The target is a 14-3-3 domain-containing protein from Paracoccidioides.

Target sequence: MKSSSSSTPAGSSKSRNVTSIHLNLCGLMASNLLATYEAEAQKFYAEALAAANMLDQIEEDLDVMKTKNLSKTLILEVTVKTLVKN

Starting minibinder sequence: FKKEKLSIQKRFSKVAKEQAELIDKALSRIAEIAASGEPASPEALKELKDARSKFMELSEEQDKIMKELLELLAKA

Predicted complex (target, then binder):
Amino acid sequence: MKSSSSSTPAGSSKSRNVTSIHLNLCGLMASNLLATYEAEAQKFYAEALAAANMLDQIEEDLDVMKTKNLSKTLILEVTVKTLVKN
Amino acid sequence: FKKEKLSIQKRFSKVAKEQAELIDKALSRIAEIAASGEPASPEALKELKDARSKFMELSEEQDKIMKELLELLAKA
């Protein structure tokens, strides 16, 4: 329950003041714990996303290199065959 | 000519075989990580980055071998 209104059926103003302070402190503690949890979840998500992006980049680089390696091998085969005919 | 050509061909084939084995293993590892549904660990990423670097080193060696072949062709 939030103290956005003064609709609590509390007794005396002294009792209401102490109870209100305790509820405000509990609410602040809960809000801080939730914010901490959300921050840790955001950090984990950012780290996971960075790892995924890095893996994708490495895969792309390896695919490009594989294609280049096949091209180099083919060019060498043709060049070597040219020398053999002489 | 024949013996110089065979030496160059043998060196290139050895490097090309090493590159093929390296990249096939690395791509298989990437596929395993993607299938796991979990983020790649820092250790796995380091292994893959190391494989990428080794492939680049072997590629530089192939370029040197190709230069030697082109120089031999220019003499012929």

All structures and effects on binding described here are computed predictions, and none has been measured.

The first variant changes binder Met66 to Lys in helix 2, where the methionine rests against target Ile75 and Leu76. This is predicted to destabilize the complex, so the starting design remains the reference. The variant cannot be placed on the target reliably, which leaves its contacts unknown, but a charge probably suits this hydrophobic patch poorly.

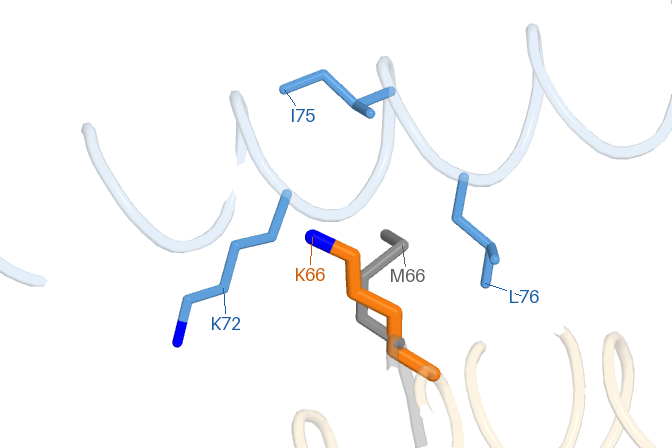
Binder Met66 to Lys, with the old side chain in gray, the new one in orange, and target Lys72, Ile75 and Leu76 in blue. In every panel, a dashed line is a polar contact in that particular model; a bond that most other predictions lack is treated as absent in the text.

In helix 1, binder Lys5, which touches target Val80, changes to Ala. The change is predicted to be beneficial, and this variant becomes the reference. Ala5 meets target Leu83, which binder Leu69 gives up, while binder Lys2 and Leu6 reach target Val84 and binder Gln9 reaches target Leu76. Removing a long, charged side chain may let this end of the helix settle against a nonpolar surface.

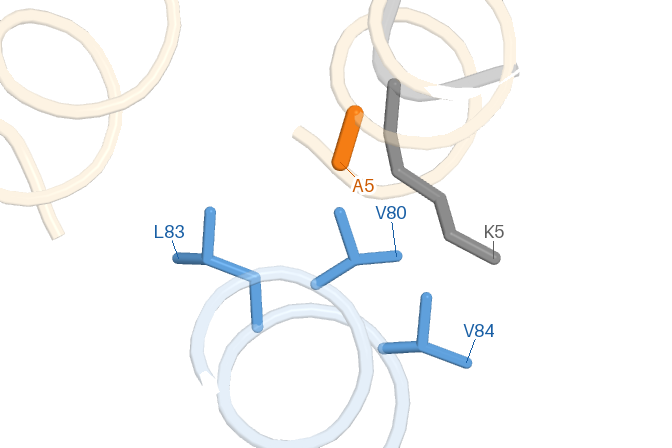
Binder Lys5 to Ala, with target Val80, Leu83 and Val84.

Changing binder Ile30 to Val trims a helix 1 side chain that lies against target Leu55 and Glu59. The predicted effect is neutral, and the reference stays. Valine keeps both partners, with small adjustments elsewhere, so the extra methyl group of isoleucine appears dispensable.

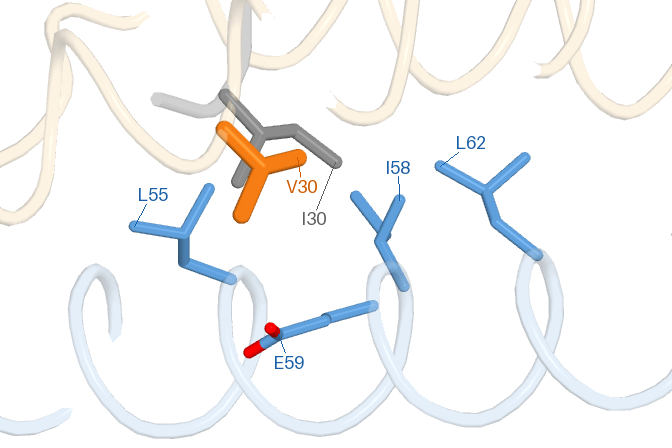
Binder Ile30 to Val, with target Leu55, Ile58, Glu59 and Leu62.

Binder Gln62, in helix 2, hydrogen-bonds to target Asn69 and is changed to Arg. By the model, this variant is far less likely to bind, and it is set aside. Arginine forms hydrogen bonds to target Asn69 and Thr73, but those from binder Gln19 to target Asn69 and from binder Ser59 to target Lys72 disappear. A bulky cation near that lysine may upset the surrounding polar network.

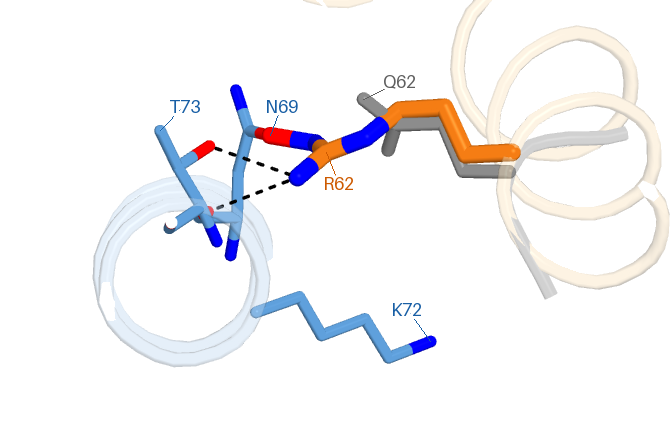
Binder Gln62 to Arg, with target Asn69, Lys72 and Thr73.

Late in helix 1, binder Ile33 to Val shortens a side chain that contacts target Leu55. The modelled complex is about as stable as before, so Ile33 is retained. Valine still reaches the same leucine, suggesting that a smaller hydrophobic residue is enough here.

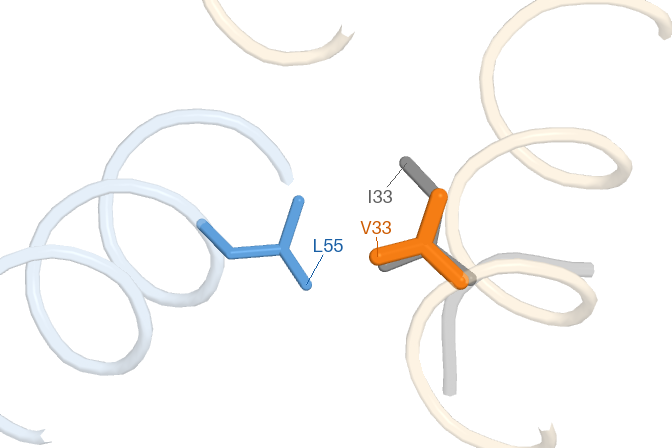
Binder Ile33 to Val, beside target Leu55.

The next variant changes binder Arg52 to Tyr in helix 2. The arginine lies along target Asp61 and Met65 and forms a salt bridge with the aspartate. The change is predicted to be deleterious and is dropped. Tyrosine touches both residues but cannot supply the positive charge, so the missing salt bridge is the likely cost.

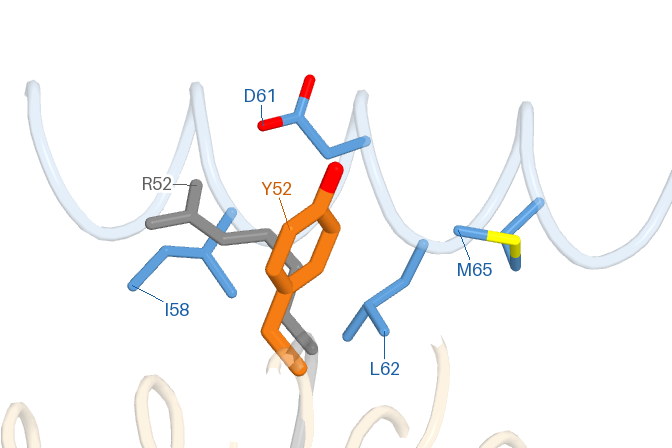
Binder Arg52 to Tyr, with target Ile58, Asp61, Leu62 and Met65.

Near the end of helix 2, binder Leu73, which leans on target Leu83, changes to Lys. This is predicted to stabilize the complex, and Lys73 joins Ala5 in the reference. Lysine keeps the contact, while the distant hydrogen bond from binder Gln19 to target Asn69 is lost. The contacts do not explain the gain, though lysine may suit an edge position by offering its carbon chain to the target and its charge to water.

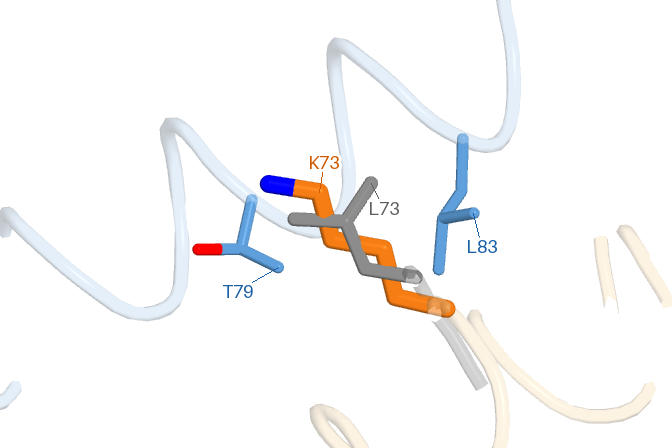
Binder Leu73 to Lys, with target Thr79 and Leu83.

Binder Leu45 sits early in helix 2, among target Ala51, Met54 and Leu55, and changes to Phe. The model makes this variant less likely to bind, and leucine stays. The ring keeps those partners and adds target Ile58, and binder Pro39 reaches target Phe44. The added contacts do not account for the result, but the larger, stiffer side chain may fit the site less comfortably.

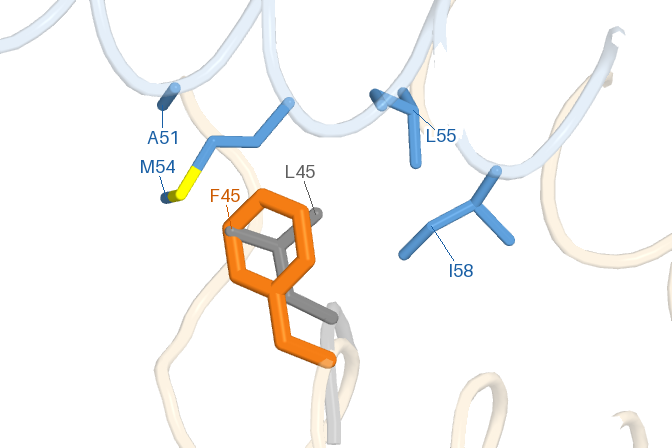
Binder Leu45 to Phe, with target Ala51, Met54, Leu55 and Ile58.

Changing binder Leu69 to Pro replaces a helix 2 residue that spans target Leu76, Thr79 and Val80. The prediction is a less stable complex, so the reference holds. Proline retains only target Thr79. Binder Gln9 and Met66 also lose target Leu76, and binder Lys73 loses target Leu83. Lacking a backbone amide hydrogen, proline probably distorts the helix as well as covering less hydrophobic surface.

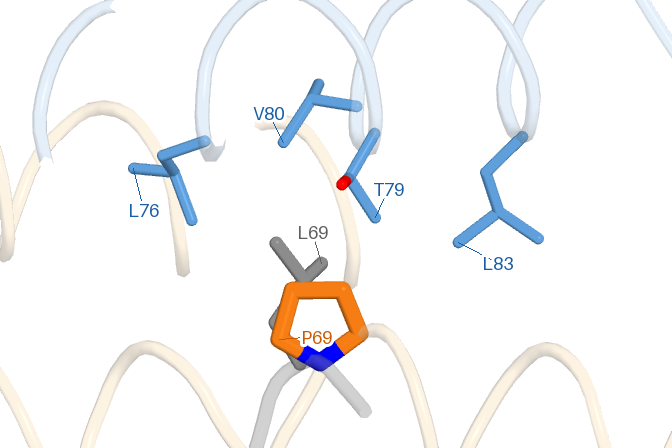
Binder Leu69 to Pro, with target Leu76, Thr79, Val80 and Leu83.

Midway along helix 1, binder Gln19 only grazes target Asn69 in the reference, and it changes to Tyr. The change is predicted to be neutral and is not kept. Tyrosine lies against that asparagine, which also gains a hydrogen bond from the backbone of binder Ala16, while binder Ile23 shifts from target Leu62 to Met65. The position seems to accept a ring without profiting from it.

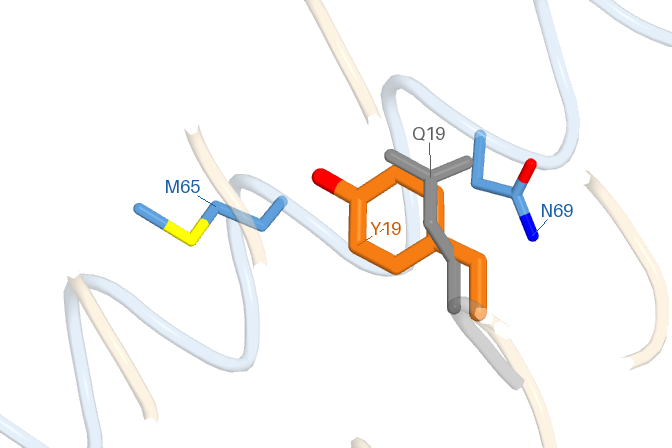
Binder Gln19 to Tyr, with target Met65 and Asn69.

Binder Ser59 to Ile alters a helix 2 residue that hydrogen-bonds to target Lys72 through both side chain and backbone. A deleterious effect is predicted, and serine is retained. Isoleucine touches target Met65 instead, and binder Gln19 regains its hydrogen bond to target Asn69. These contacts apparently do not make up for depriving the lysine of a small polar partner.

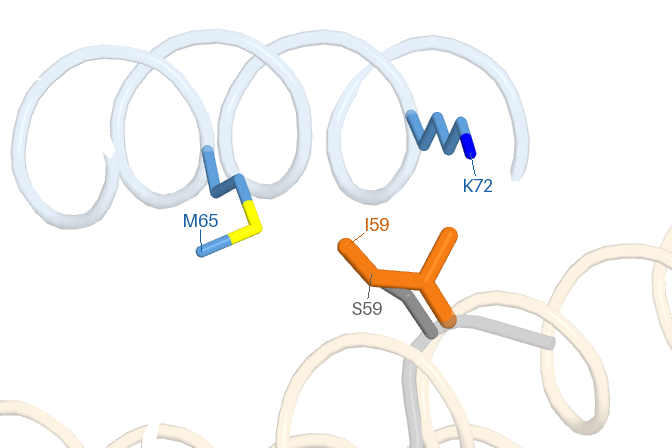
Binder Ser59 to Ile, with target Met65 and Lys72.

Another variant changes binder Leu45 to Lys, at the site formed by target Ala51, Met54 and Leu55. It is predicted to destabilize the complex greatly and is discarded. Lysine holds on to target Met54 alone, and target Leu55 loses binder Ile30 while picking up binder Ala40. The likely penalty comes from putting a charge in a hydrophobic cluster.

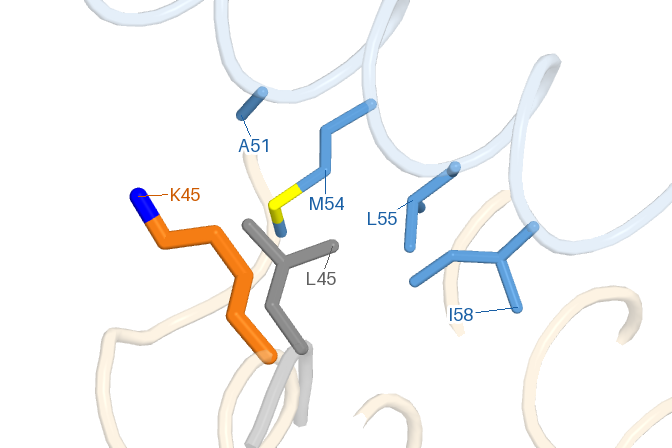
Binder Leu45 to Lys, with target Ala51, Met54, Leu55 and Ile58.

In helix 1, binder Gln9 extends over target Leu76 and Val80 and changes to Val. Binding becomes much less likely by the model, so glutamine stays. Valine reaches only target Val80, and the contacts of binder Lys2, Ala5 and Leu6 with target Leu83 and Val84 vanish. A short, beta-branched residue, which is also less suited to a helix, may unseat this whole end of the binder.

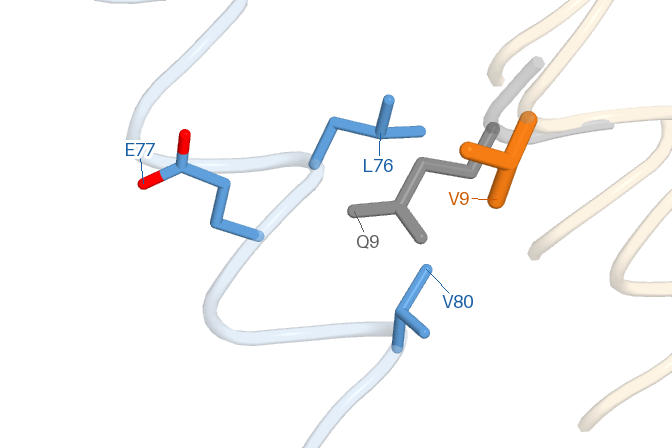
Binder Gln9 to Val, with target Leu76, Glu77 and Val80.

Binder Leu45 to Asp places an acidic residue where leucine meets target Ala51, Met54 and Leu55. This is predicted to be strongly deleterious, and the reference is unchanged. Aspartate merely brushes target Met54 and Ile58. Taken with the Lys and Phe variants, this suggests that the site needs a medium-sized hydrophobic residue and tolerates either charge even less than extra bulk.

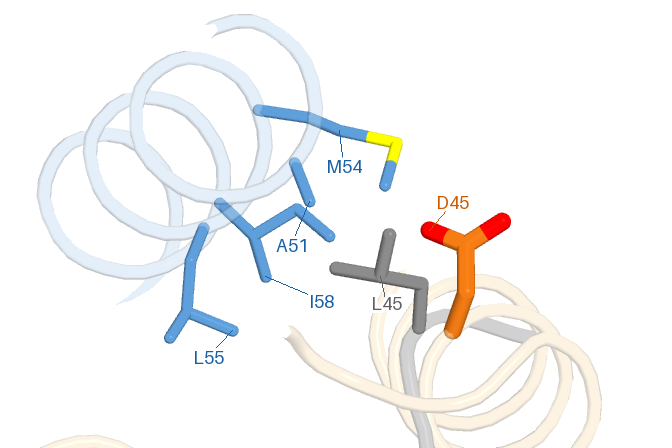
Binder Leu45 to Asp, with target Ala51, Met54, Leu55 and Ile58.

Binder Asp63, which forms a salt bridge from helix 2 to target Lys72, changes to Pro. The model predicts a large destabilization, and the change is dropped. Proline makes no lasting contact with the target, binder Ser59 loses a hydrogen bond to target Lys72, and binder Met66 leaves target Ile75. Both the loss of a polar partner and a disturbed helix could contribute.

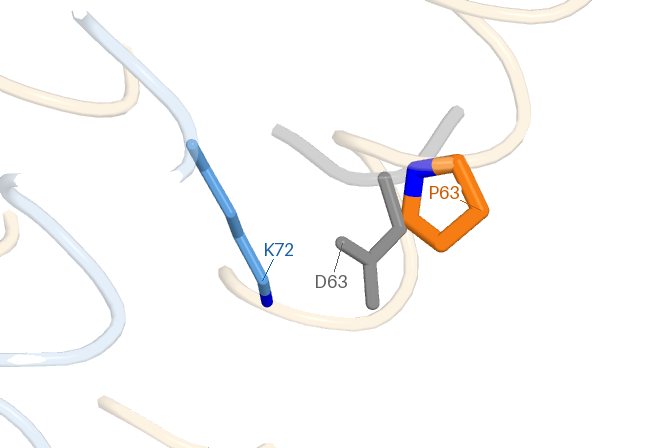
Binder Asp63 to Pro, beside target Lys72.

At its contact with target Leu55, binder Ile33 changes to Arg. The variant is computed to be less likely to bind and is not carried forward. Arginine finds no stable partner, and despite some gains along the middle of helix 1, binder Ile30 loses target Leu55 and binder Pro39 loses target Ala48. Since valine is tolerated here, nonpolar character probably matters more than exact size.

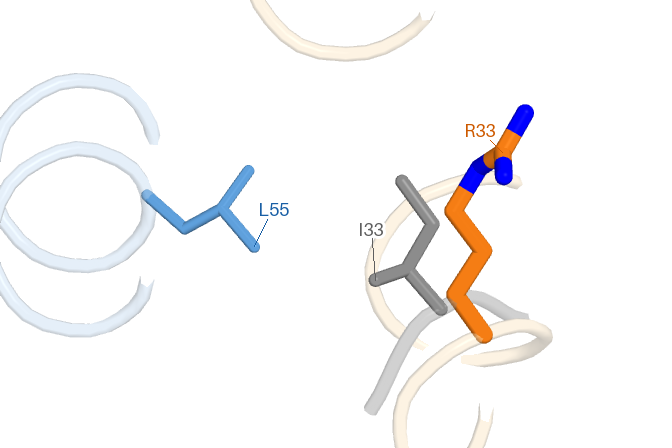
Binder Ile33 to Arg, beside target Leu55.

Changing binder Phe55 to Ala removes a helix 2 ring that lies against target Met65 and Asn69. The change is predicted to be beneficial, and Ala55 enters the reference alongside Ala5 and Lys73. Alanine still touches target Met65, which gains binder Ile23 and loses binder Arg52. Target Asn69 now hydrogen-bonds to binder Gln19 and the backbone of binder Ala16, in place of binder Gln62. Removing the ring may give helix 1 room to approach the target.

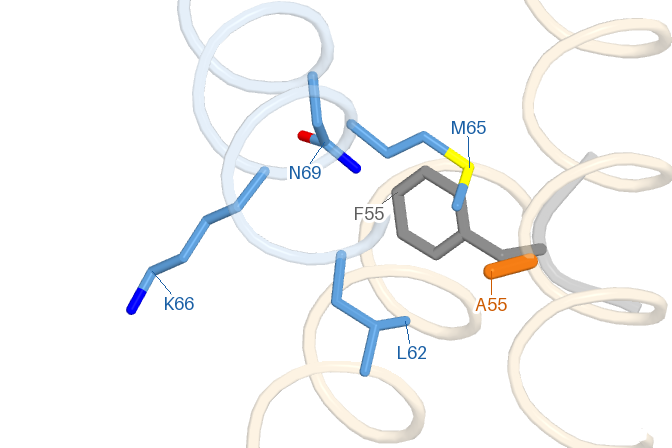
Binder Phe55 to Ala, with target Leu62, Met65, Lys66 and Asn69.

Binder Ala26, in helix 1, makes only marginal contact with target Leu62 and changes to Val. Predicted stability is essentially unchanged, so alanine stays. Valine meets that leucine more fully, while target Ile58 exchanges binder Leu48 for binder Ile30. The added bulk seems to redistribute the packing without improving it.

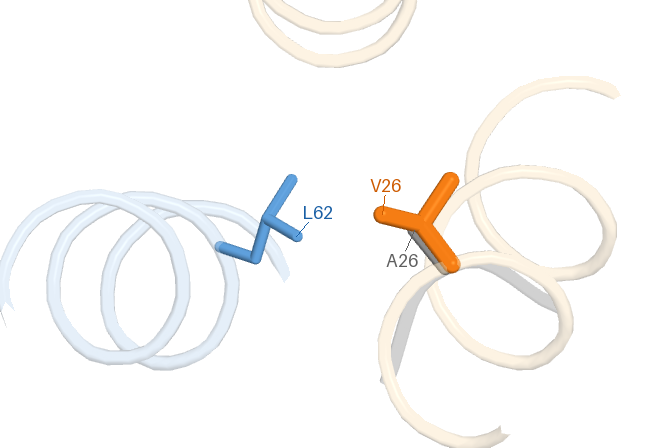
Binder Ala26 to Val, beside target Leu62.

Binder Asp63 to Asn puts an amide in place of the carboxylate that pairs with target Lys72. The effect is predicted to be neutral, and the reference keeps aspartate. Asparagine hydrogen-bonds to the lysine, and binder Gln62 now does too. Hydrogen bonds can apparently stand in for this salt bridge, which suggests that the proline variant suffers from more than loss of charge.

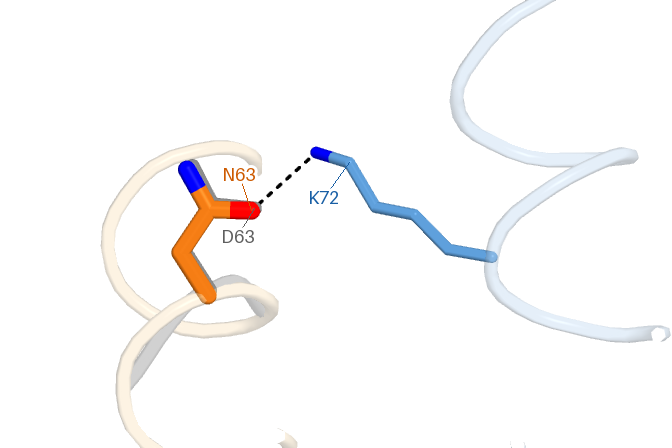
Binder Asp63 to Asn, beside target Lys72.

The best design overall carries the binder changes Lys5 to Ala, Phe55 to Ala and Leu73 to Lys. By the model it is far more likely to bind than the starting design, and its interface is predicted with confidence.

Final sequence: FKKEALSIQKRFSKVAKEQAELIDKALSRIAEIAASGEPASPEALKELKDARSKAMELSEEQDKIMKELLELKAKA

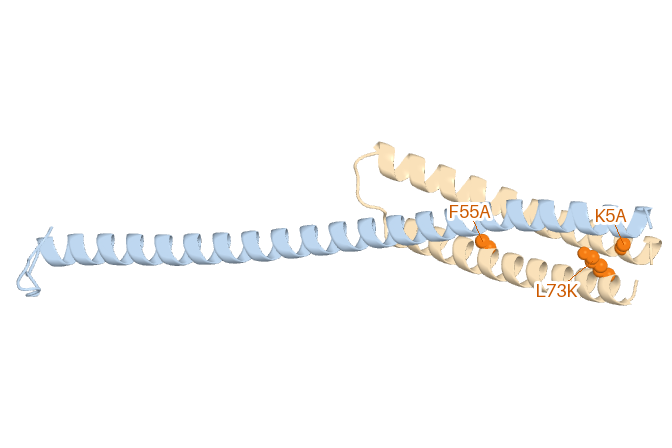
The final complex, with the target in pale blue, the binder in pale orange, and the side chains of binder Ala5, Ala55 and Lys73 as orange spheres.

The predictions favor a pair of helices that covers two hydrophobic regions of the target and satisfies the polar residues between them. Around target Ala51, Met54 and Leu55, binder position 45 does best as leucine, and positions 30 and 33 accept isoleucine or valine. Along target Ile75 to Val84, the favored binder has hydrophobic Met66 and Leu69, the reach of Gln9, a small residue at position 5 and lysine at the edge in position 73.

In the middle, the model prefers binder Arg52 opposite target Asp61, and it favors serine at binder position 59 with aspartate or asparagine at 63 as partners for target Lys72. Alanine is preferred to phenylalanine at binder position 55, near target Met65 and Asn69. Binder Phe12, Ile23 and Leu27 also line the modelled interface, and binder Asp24 pairs with target Lys66, but no variant tests them.

The changes to avoid in the binder, by these predictions, are charges at positions 33, 45 and 66, an aromatic ring at 45 or 52, arginine at 62, beta-branched hydrophobic residues at 9 and 59, and proline within helix 2. Additional contacts alone do not make a variant more likely to bind in the model, and the match of each side chain's size and polarity to its site appears to matter more.